A proline in a loop of the target, a GYD domain-containing protein, is the landmark of this site: the starting nanobody gathers a tryptophan, a valine and a phenylalanine around its ring. The structures here are models, so every effect on binding is a prediction drawn from them rather than a measurement.

Target sequence: MKFIVRLTHSPDNCWARPENQEKATEFQQRLENVDEELGVTVHSAFVAPNEHTFYLVLDAESFEGVVGLLGPPVLEDHEADITPVMSIVGAMDVIGIE

Starting nanobody: EVQLLESGGGEVQPGGSLRLSCAASGFTISDYLTSWYRQAPGKQREWVSVILPSGLIQYAESVKGRFTISRDNAKNTLYLQMSSLRAEDTAVYYCAKFPPVTPGTFRPEPIYWGQGTLVTVKP

The two are predicted to dock like this:
Amino acid sequence: MKFIVRLTHSPDNCWARPENQEKATEFQQRLENVDEELGVTVHSAFVAPNEHTFYLVLDAESFEGVVGLLGPPVLEDHEADITPVMSIVGAMDVIGIE
Amino acid sequence: EVQLLESGGGEVQPGGSLRLSCAASGFTISDYLTSWYRQAPGKQREWVSVILPSGLIQYAESVKGRFTISRDNAKNTLYLQMSSLRAEDTAVYYCAKFPPVTPGTFRPEPIYWGQGTLVTVKP
């Protein structure tokens, strides 16, 4: 399964602030070293700093794996939009099967 | 009504071990994300560990390899086994319950907290 994740934080919780540098470092480490038990692969990760927003494209065996990757620390500072997606080609095959 | 009651805190020497318990009532603990947090004097509350309904577990990097979260569904109780304790682990420890988490837009923050149990690591 593929997921698109949008993580938006308030300016007060911005991880560019010096007091939040440890959170930013931990997040980077999580994305670079995903726990294999989660069953999640980070395909892409981007930041839109002027919008206080991270965008992730994930391949995951389960939704709970995605929640485990983000964890309460990331989710506490952010509003998350986690959307299951499929490729356009794959969506056309499903429609054609019906 | 949801209630969470922590216990098992106390004083311990560096390198020691403690087991914290969080007795839950008013909900089935295995149906929700449940977690441990801690707050050291003068610091913000920080996340320690979470267990998901499926049994998936995650830890804060600072406690990985030293702390173990678990639950006993028959007793409706969450546990934190702490070992190799250090002075920086001194804090009030809280258990917490999250709202249901589903795909889509959400801000999962704990909605119920226990009163906390104090862990003190002495030199």
């Amino acid at each position: 399964m593929k997921f698109i994740v949008r993580l938006t934080h308030s300016p007060d919780n911005c991880w560019a602030r010096p007091e939040n540098q440890e959170k930013a470092t931990e997040f980077q480490q999580r994305l670079e070293n995903v726990d294999e038990e989660l069953g999640v692969t980070v395909h892409s990760a981007f930041v839109a700093p002027n919008e206080h927003t991270f965008y992730l494209v994930l391949d995951a065996e389960s939704f709970e794996g995605v929640v485990g990757l983000l964890g309460p620390p990331v989710l506490e500072d952010h509003e998350a939009d986690i959307t299951p997606v499929m490729s356009i080609v794959g969506a056309m095959d499903v429609i054609g099967i019906e | 009504e949801v209630q969470l009651l922590e216990s098992g805190g106390g004083e311990v020497q560096p390198g020691g071990s403690l087991r914290l318990s969080c007795a839950a009532s008013g909900f089935t603990i295995s149906d929700y994300l449940t977690s441990w947090y801690r707050q050291a004097p003068g610091k913000q509350r920080e996340w320690v560990s979470v267990i998901l309904p499926s049994g998936l577990i995650q830890y804060a990097e600072s406690v990985k390899g030293r702390f173990t979260i678990s639950r006993d569904n028959a007793k409706n109780t969450l546990y934190l086994q702490m070992s190799s304790l250090r002075a920086e682990d001194t804090a009030v420890y809280y258990c917490a319950k999250f709202p249901p988490v589903t795909p889509g837009t959400f801000r999962p923050e704990p909605i119920y907290w226990g009163q906390g149990t104090l862990v003190t690591v002495k030199p």

Numbering runs sequentially along each chain, without an antibody scheme. The proline is target Pro72. Elsewhere, the binder's CDR2 loop lies against the target helix bearing Glu64, while CDR3 pairs its backbone with the target strand at Ala80 and Ile82.

## Candidate 1: positions 58 and 101

With asparagine in place of both Gln58 and Val101, the nanobody is predicted to bind more weakly. Gln58 normally hydrogen-bonds to target Asp35, and Val101 rests on target Phe63. A shorter amide may not reach the acid, and a polar one may suit the ring poorly, but the model gives no reliable pose to check. The start remains the running best.

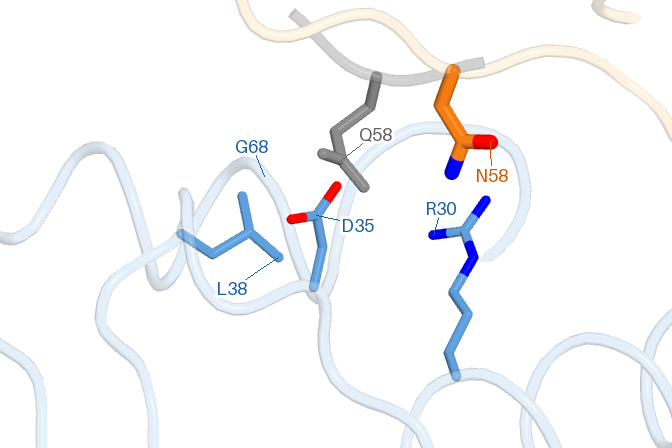
Asparagine in place of Gln58 near target Asp35, Leu38 and Gly68, with the old side chain gray, the new one orange and the target blue. Dashes in these pictures mark polar contacts in a single prediction; some don't hold up in repeat predictions, and the text doesn't count them.

## Candidate 2: positions 104 and 107

Aspartate in place of Gly104 and leucine in place of Arg107 leave predicted binding about the same, and neither is kept. The backbone bond to target Ile82 and the salt bridge to target Glu79 both disappear. Either they are dispensable or small packing shifts elsewhere compensate.

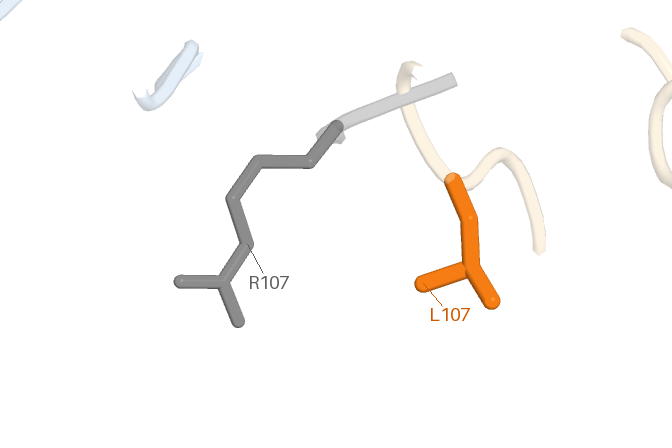
Leucine in place of Arg107, with the old binder laid onto the new pose and no target residue close enough to draw.

## Candidate 3: positions 54 and 105

Glycine in place of Ser54, with serine in place of Thr105, is expected to make a stronger binder. Position 54 gives up its side-chain hydrogen bond to target Glu64 but keeps the backbone one. Ser105 only grazes target Ala80 and Asp81, where threonine bonds to Asp81 and touches Glu79. These thinner contacts do not explain the gain. Both mutations enter the running best.

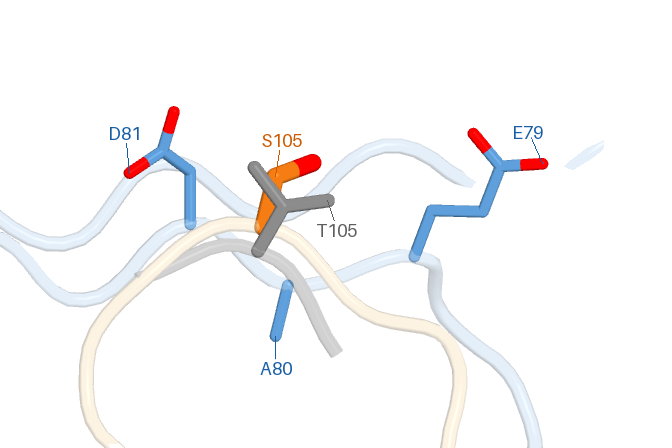
Serine in place of Thr105, beside target Glu79, Ala80 and Asp81.

## Candidate 4: positions 58 and 109

With phenylalanine in place of Gln58 and lysine in place of Glu109, predicted binding is much weaker. Phenylalanine cannot supply glutamine's hydrogen bond to target Asp35, while Glu109 has only a glancing contact with target Glu76 to lose. That casts suspicion on position 58, though the pose is too uncertain to tell. Both are dropped.

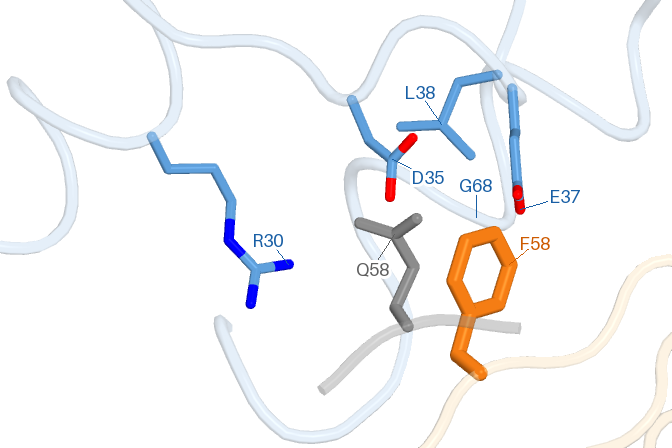
Phenylalanine in place of Gln58, near target Asp35, Leu38 and Gly68.

## Candidate 5: positions 106, 108 and 109

This candidate has asparagine in place of Phe106, arginine in place of Pro108 and asparagine in place of Glu109. It is predicted to bind far more tightly and becomes the running best.

Asn106 loses the ring's contact with target Ile82, but keeps the backbone pairing with Ala80 and adds a side-chain bond to that same backbone. Arg108 trades proline's contact with target Leu75 for a bond to the Glu76 backbone and packing along His78 and Glu79. Asn109 makes no lasting contact, while binder Tyr37 newly engages target Pro72. Satisfying the target's backbone polar groups plausibly helps, though no mutation is isolated.

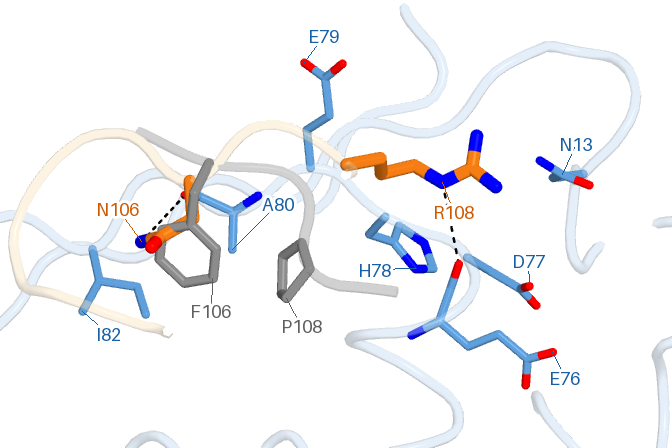
Asparagine in place of Phe106 and arginine in place of Pro108, along target Glu76, His78, Glu79 and Ala80.

## Candidate 6: positions 55 and 56

Proline in place of Gly55 and glutamine in place of Leu56 make predicted binding much weaker, and are discarded. Residue 56 moves from target Glu64 to Leu38, and binder Gln58 loses its bond to target Asp35. Proline's restricted backbone may be reshaping the CDR2 turn.

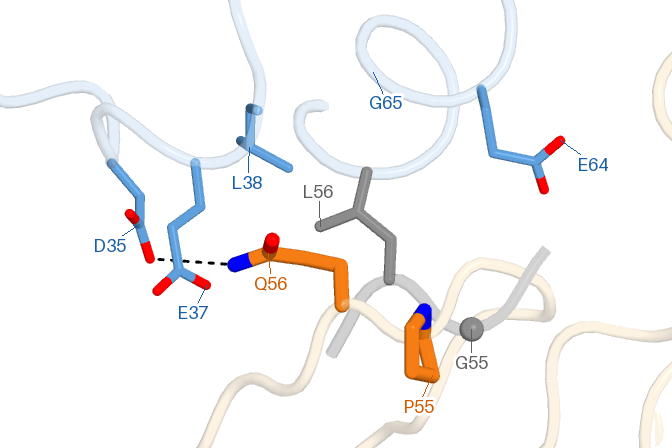
Glutamine in place of Leu56 and proline in place of Gly55, near target Asp35, Leu38 and Glu64.

## Candidate 7: positions 52, 56 and 102

With glutamate in place of Leu52, glutamine in place of Leu56 and alanine in place of Thr102, the design is expected to be a far weaker binder. In the running best, which stands, Leu52 covers target Glu64, Val67 and Gly68, Leu56 also meets Glu64, and Thr102 skims Phe63. No dependable pose emerges, but an acid facing Glu64 would probably be repelled.

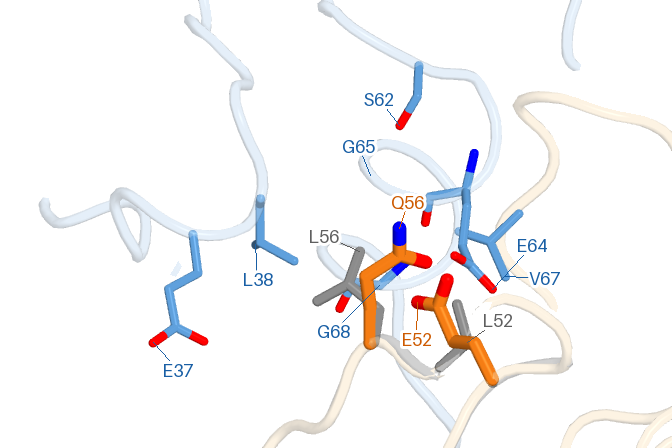
Glutamate in place of Leu52 and glutamine in place of Leu56, laid onto the earlier pose by target Glu64, Val67 and Gly68.

## Candidate 8: positions 106, 108 and 110

Tyrosine in place of Asn106, proline in place of Arg108 and tyrosine in place of Pro110 give stronger predicted binding, and all three carry forward. Tyr106 keeps the pairing with target Ala80, lays its ring against Leu75 and Ala80, and hydrogen-bonds to the Leu75 backbone. It seems to combine aromatic packing with the kind of polar anchor asparagine offers. Pro108 loses arginine's hydrogen bond but lies against target Glu76, His78 and Glu79, and Tyr110 finds no consistent partner.

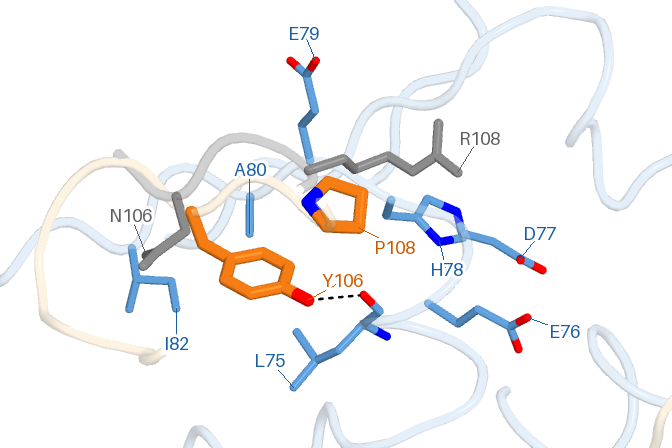
Proline in place of Arg108 and tyrosine in place of Asn106, by target Leu75, Glu76, His78 and Ala80.

## Candidate 9: positions 98 and 104

With tryptophan in place of Phe98 and glutamate in place of Gly104, the nanobody is predicted to bind much more weakly. Trp98 retains the contacts with target Pro72, Leu75 and Glu76 and adds Gly71, and Glu104 still pairs with Ile82. However, target Glu76 loses binder Arg45 and Ile111, and Pro72 loses binder Tyr37. The larger ring may displace its neighbours, or the added charge may suit this acidic surface poorly. Neither mutation stays.

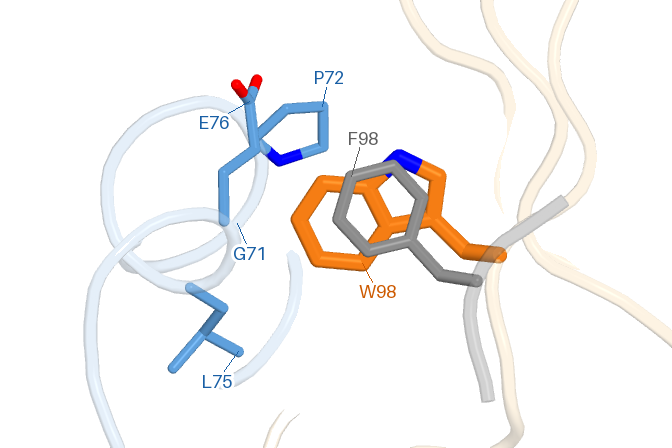
Tryptophan in place of Phe98, against target Gly71, Pro72, Leu75 and Glu76.

## Candidate 10: positions 103 and 106

Serine in place of Pro103 and proline in place of Tyr106 leave predicted binding far weaker, so the running best holds. Serine scarcely reaches target Phe63 and Pro84, which the proline ring covers. Pro106, lacking both a backbone NH and a hydroxyl, loses the hydrogen bonds to target Ala80 and Leu75.

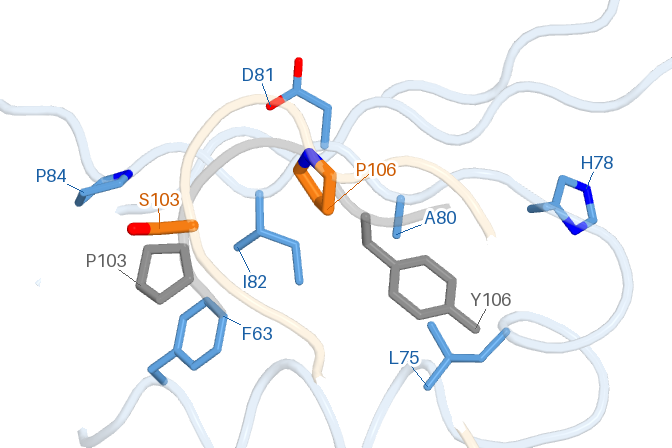
Proline in place of Tyr106 and serine in place of Pro103, with target Phe63, Leu75, Ala80 and Pro84.

## Candidate 11: positions 33, 105 and 106

Valine in place of Leu33, asparagine in place of Ser105 and tryptophan in place of Tyr106 are expected to make a much weaker binder. The shorter valine loses target Pro72, while Asn105 preserves the bond that serine now makes to target Asp81. Trp106 packs much as tyrosine does but makes no bond to the Leu75 backbone. Either loss could matter, and the candidate is set aside.

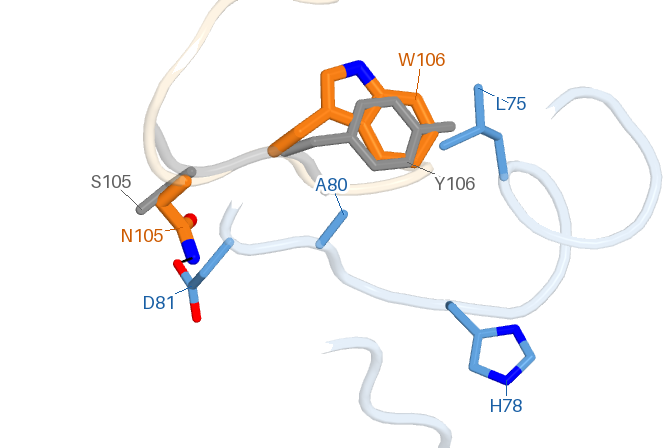
Tryptophan in place of Tyr106 and asparagine in place of Ser105, near target Leu75, Ala80 and Asp81.

## Candidate 12: positions 35 and 53

With phenylalanine in place of Ser35 and tyrosine in place of Pro53, predicted binding is weaker. Two marginal positions now touch target Pro72 and Val67 respectively, but binder Leu33 comes off Pro72 and binder Trp47 off Pro73. The added bulk appears to disturb existing packing, and is not retained.

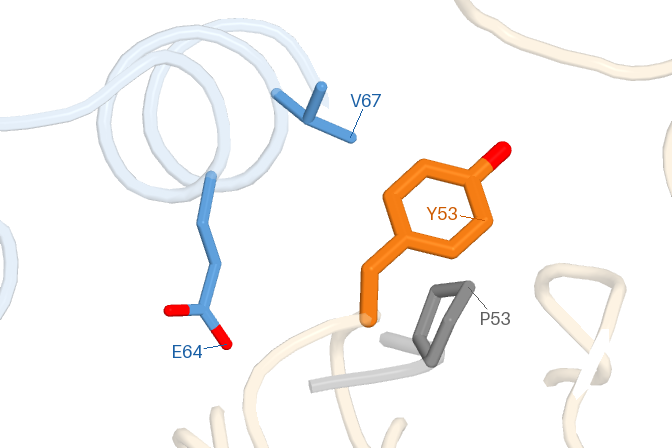
Tyrosine in place of Pro53, beside target Glu64 and Val67.

## Candidate 13: positions 55 and 105

Lysine in place of both Gly55 and Ser105 leaves predicted binding essentially unchanged. The lysines only brush target Glu64 and Asp81, forming no salt bridge, and serine's bond to Asp81 goes. Proximity to an acid is apparently not enough, and the running best stays.

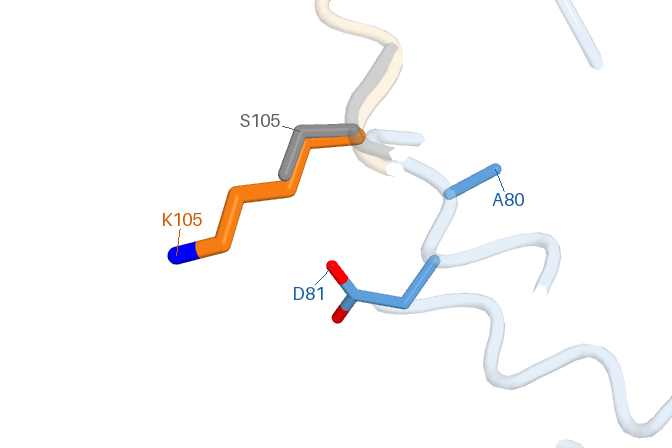
Lysine in place of Ser105, near target Ala80 and Asp81.

## Candidate 14: positions 52 and 56

With arginine in place of both Leu52 and Leu56, the design is predicted to bind far more weakly. Neither arginine pairs with target Glu64: Arg52 keeps only Gly68, and Arg56 turns to Glu37 and Leu38. Binder Gly54 and Gln58 also lose their bonds to Glu64 and Asp35. Despite its charge, this helix seems to prefer compact nonpolar partners, and the leucines remain.

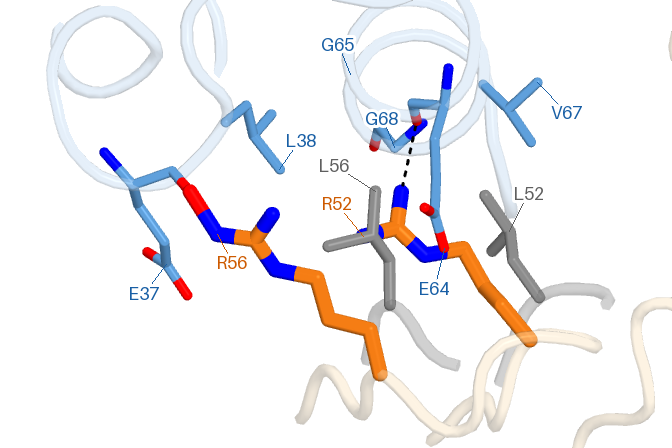
Arginine in place of Leu52 and Leu56, around target Glu37, Leu38, Glu64 and Gly68.

## Candidate 15: positions 54, 105 and 106

Serine in place of Gly54, threonine in place of Ser105 and phenylalanine in place of Tyr106 restore three starting residues. Predicted binding is much weaker, and none is kept. Ser54 regains its side-chain bond to target Glu64 and Thr105 holds Asp81, but Leu56 slips off Glu64. Phe106 preserves the ring packing without the bond to the target Leu75 backbone, a plausible part of the cost.

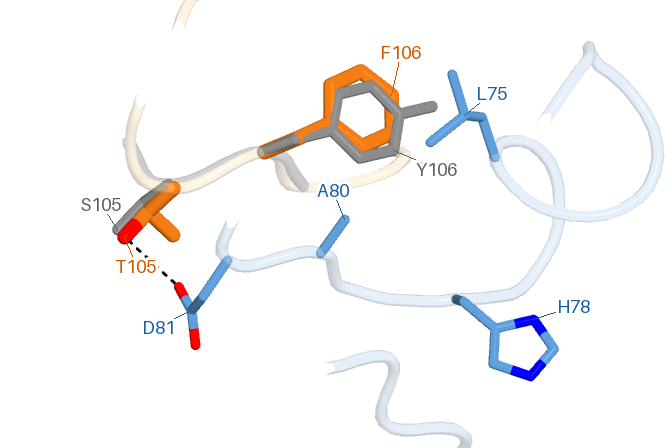
Phenylalanine in place of Tyr106 and threonine in place of Ser105, by target Leu75, Ala80 and Asp81.

## Candidate 16: positions 107 and 111

Histidine in place of Arg107, with lysine in place of Ile111, is expected to give a weaker binder. His107 stays on target Glu79 and adds a hydrogen bond, but residue 111 leaves target Glu76, as do binder Pro108 and Trp113. Lost packing around that glutamate looks the likelier cause. The pair is dropped.

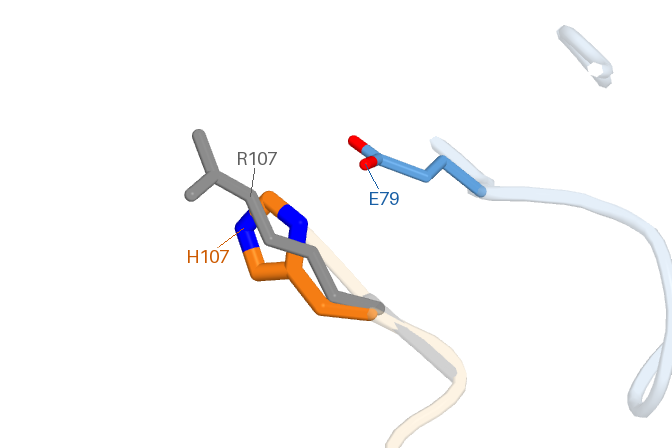
Histidine in place of Arg107, next to target Glu79.

## Candidate 17: positions 35 and 101

With isoleucine in place of Ser35 and methionine in place of Val101, predicted binding is far weaker. Ile35 reaches target Pro72, and Met101 extends from Val67 to Leu75. Yet binder Leu33 and Tyr37 lose Pro72, and the salt bridge from binder Arg45 to target Glu76 breaks. This again suggests crowding, and neither mutation carries forward.

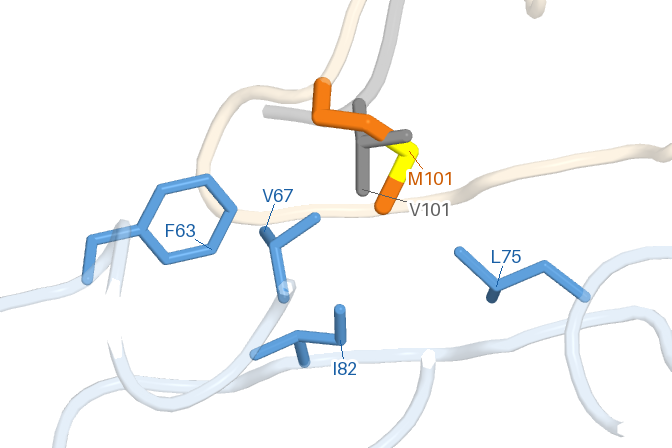
Methionine in place of Val101, among target Phe63, Val67, Leu75 and Ile82.

## Candidate 18: positions 54, 57 and 106

Serine in place of Gly54, threonine in place of Ile57 and phenylalanine in place of Tyr106 yield a design predicted to bind much more weakly, so the running best is unchanged. Residue 57 hardly meets target Asp35 in either form. As in candidate 15, Ser54 adds a bond to target Glu64 while binder Leu56 leaves it, and Phe106 lacks the bond to target Leu75. Both candidates carry Ser54 and Phe106 together, so their effects cannot be separated.

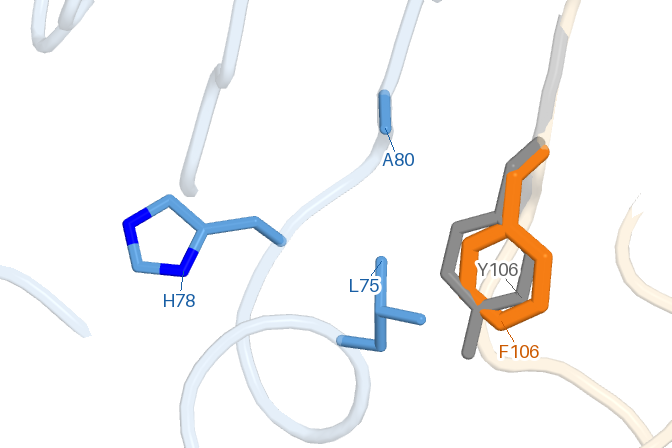
Phenylalanine in place of Tyr106, with target Leu75, His78 and Ala80.

## What the target wants

The overall best is candidate 8, predicted to bind far more tightly than the start, with a confidently modelled interface. It differs from the start by Gly54, Ser105, Tyr106, Asn109 and Tyr110.

Final sequence: EVQLLESGGGEVQPGGSLRLSCAASGFTISDYLTSWYRQAPGKQREWVSVILPGGLIQYAESVKGRFTISRDNAKNTLYLQMSSLRAEDTAVYYCAKFPPVTPGSYRPNYIYWGQGTLVTVKP

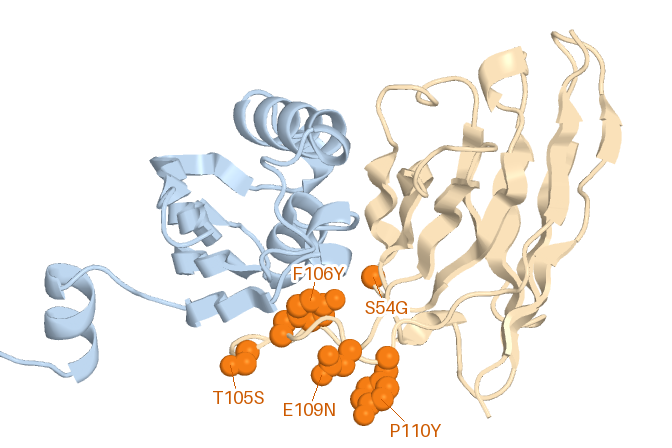
The final complex, with the target pale blue, the binder pale orange and the side chains that differ from the start as orange spheres.

The predictions favor a snug nonpolar cup for target Pro72, built from binder Leu33, Tyr37, Trp47, Val50 and Phe98. Nearby, target Glu76 takes a hydrogen bond from binder Tyr37, a salt bridge from Arg45 and packing from Ile111 and Trp113. In CDR2 they favor leucines at 52 and 56, glycine at 54, and a glutamine at 58 that reaches target Asp35.

In CDR3 they favor proline at 103 and a residue at 106 that hydrogen-bonds to the target backbone through both its main chain and its side chain, as tyrosine and asparagine do. Binder positions 105 and 107 look more tolerant.

The changes to avoid appear to be extra bulk at binder positions 35 and 98, charged or polar replacements for the CDR2 leucines, and proline at 55 or 106. Added positive charge brings no dependable predicted gain, acidic though the site is. Because every candidate combines mutations, each of these single-position preferences remains an inference.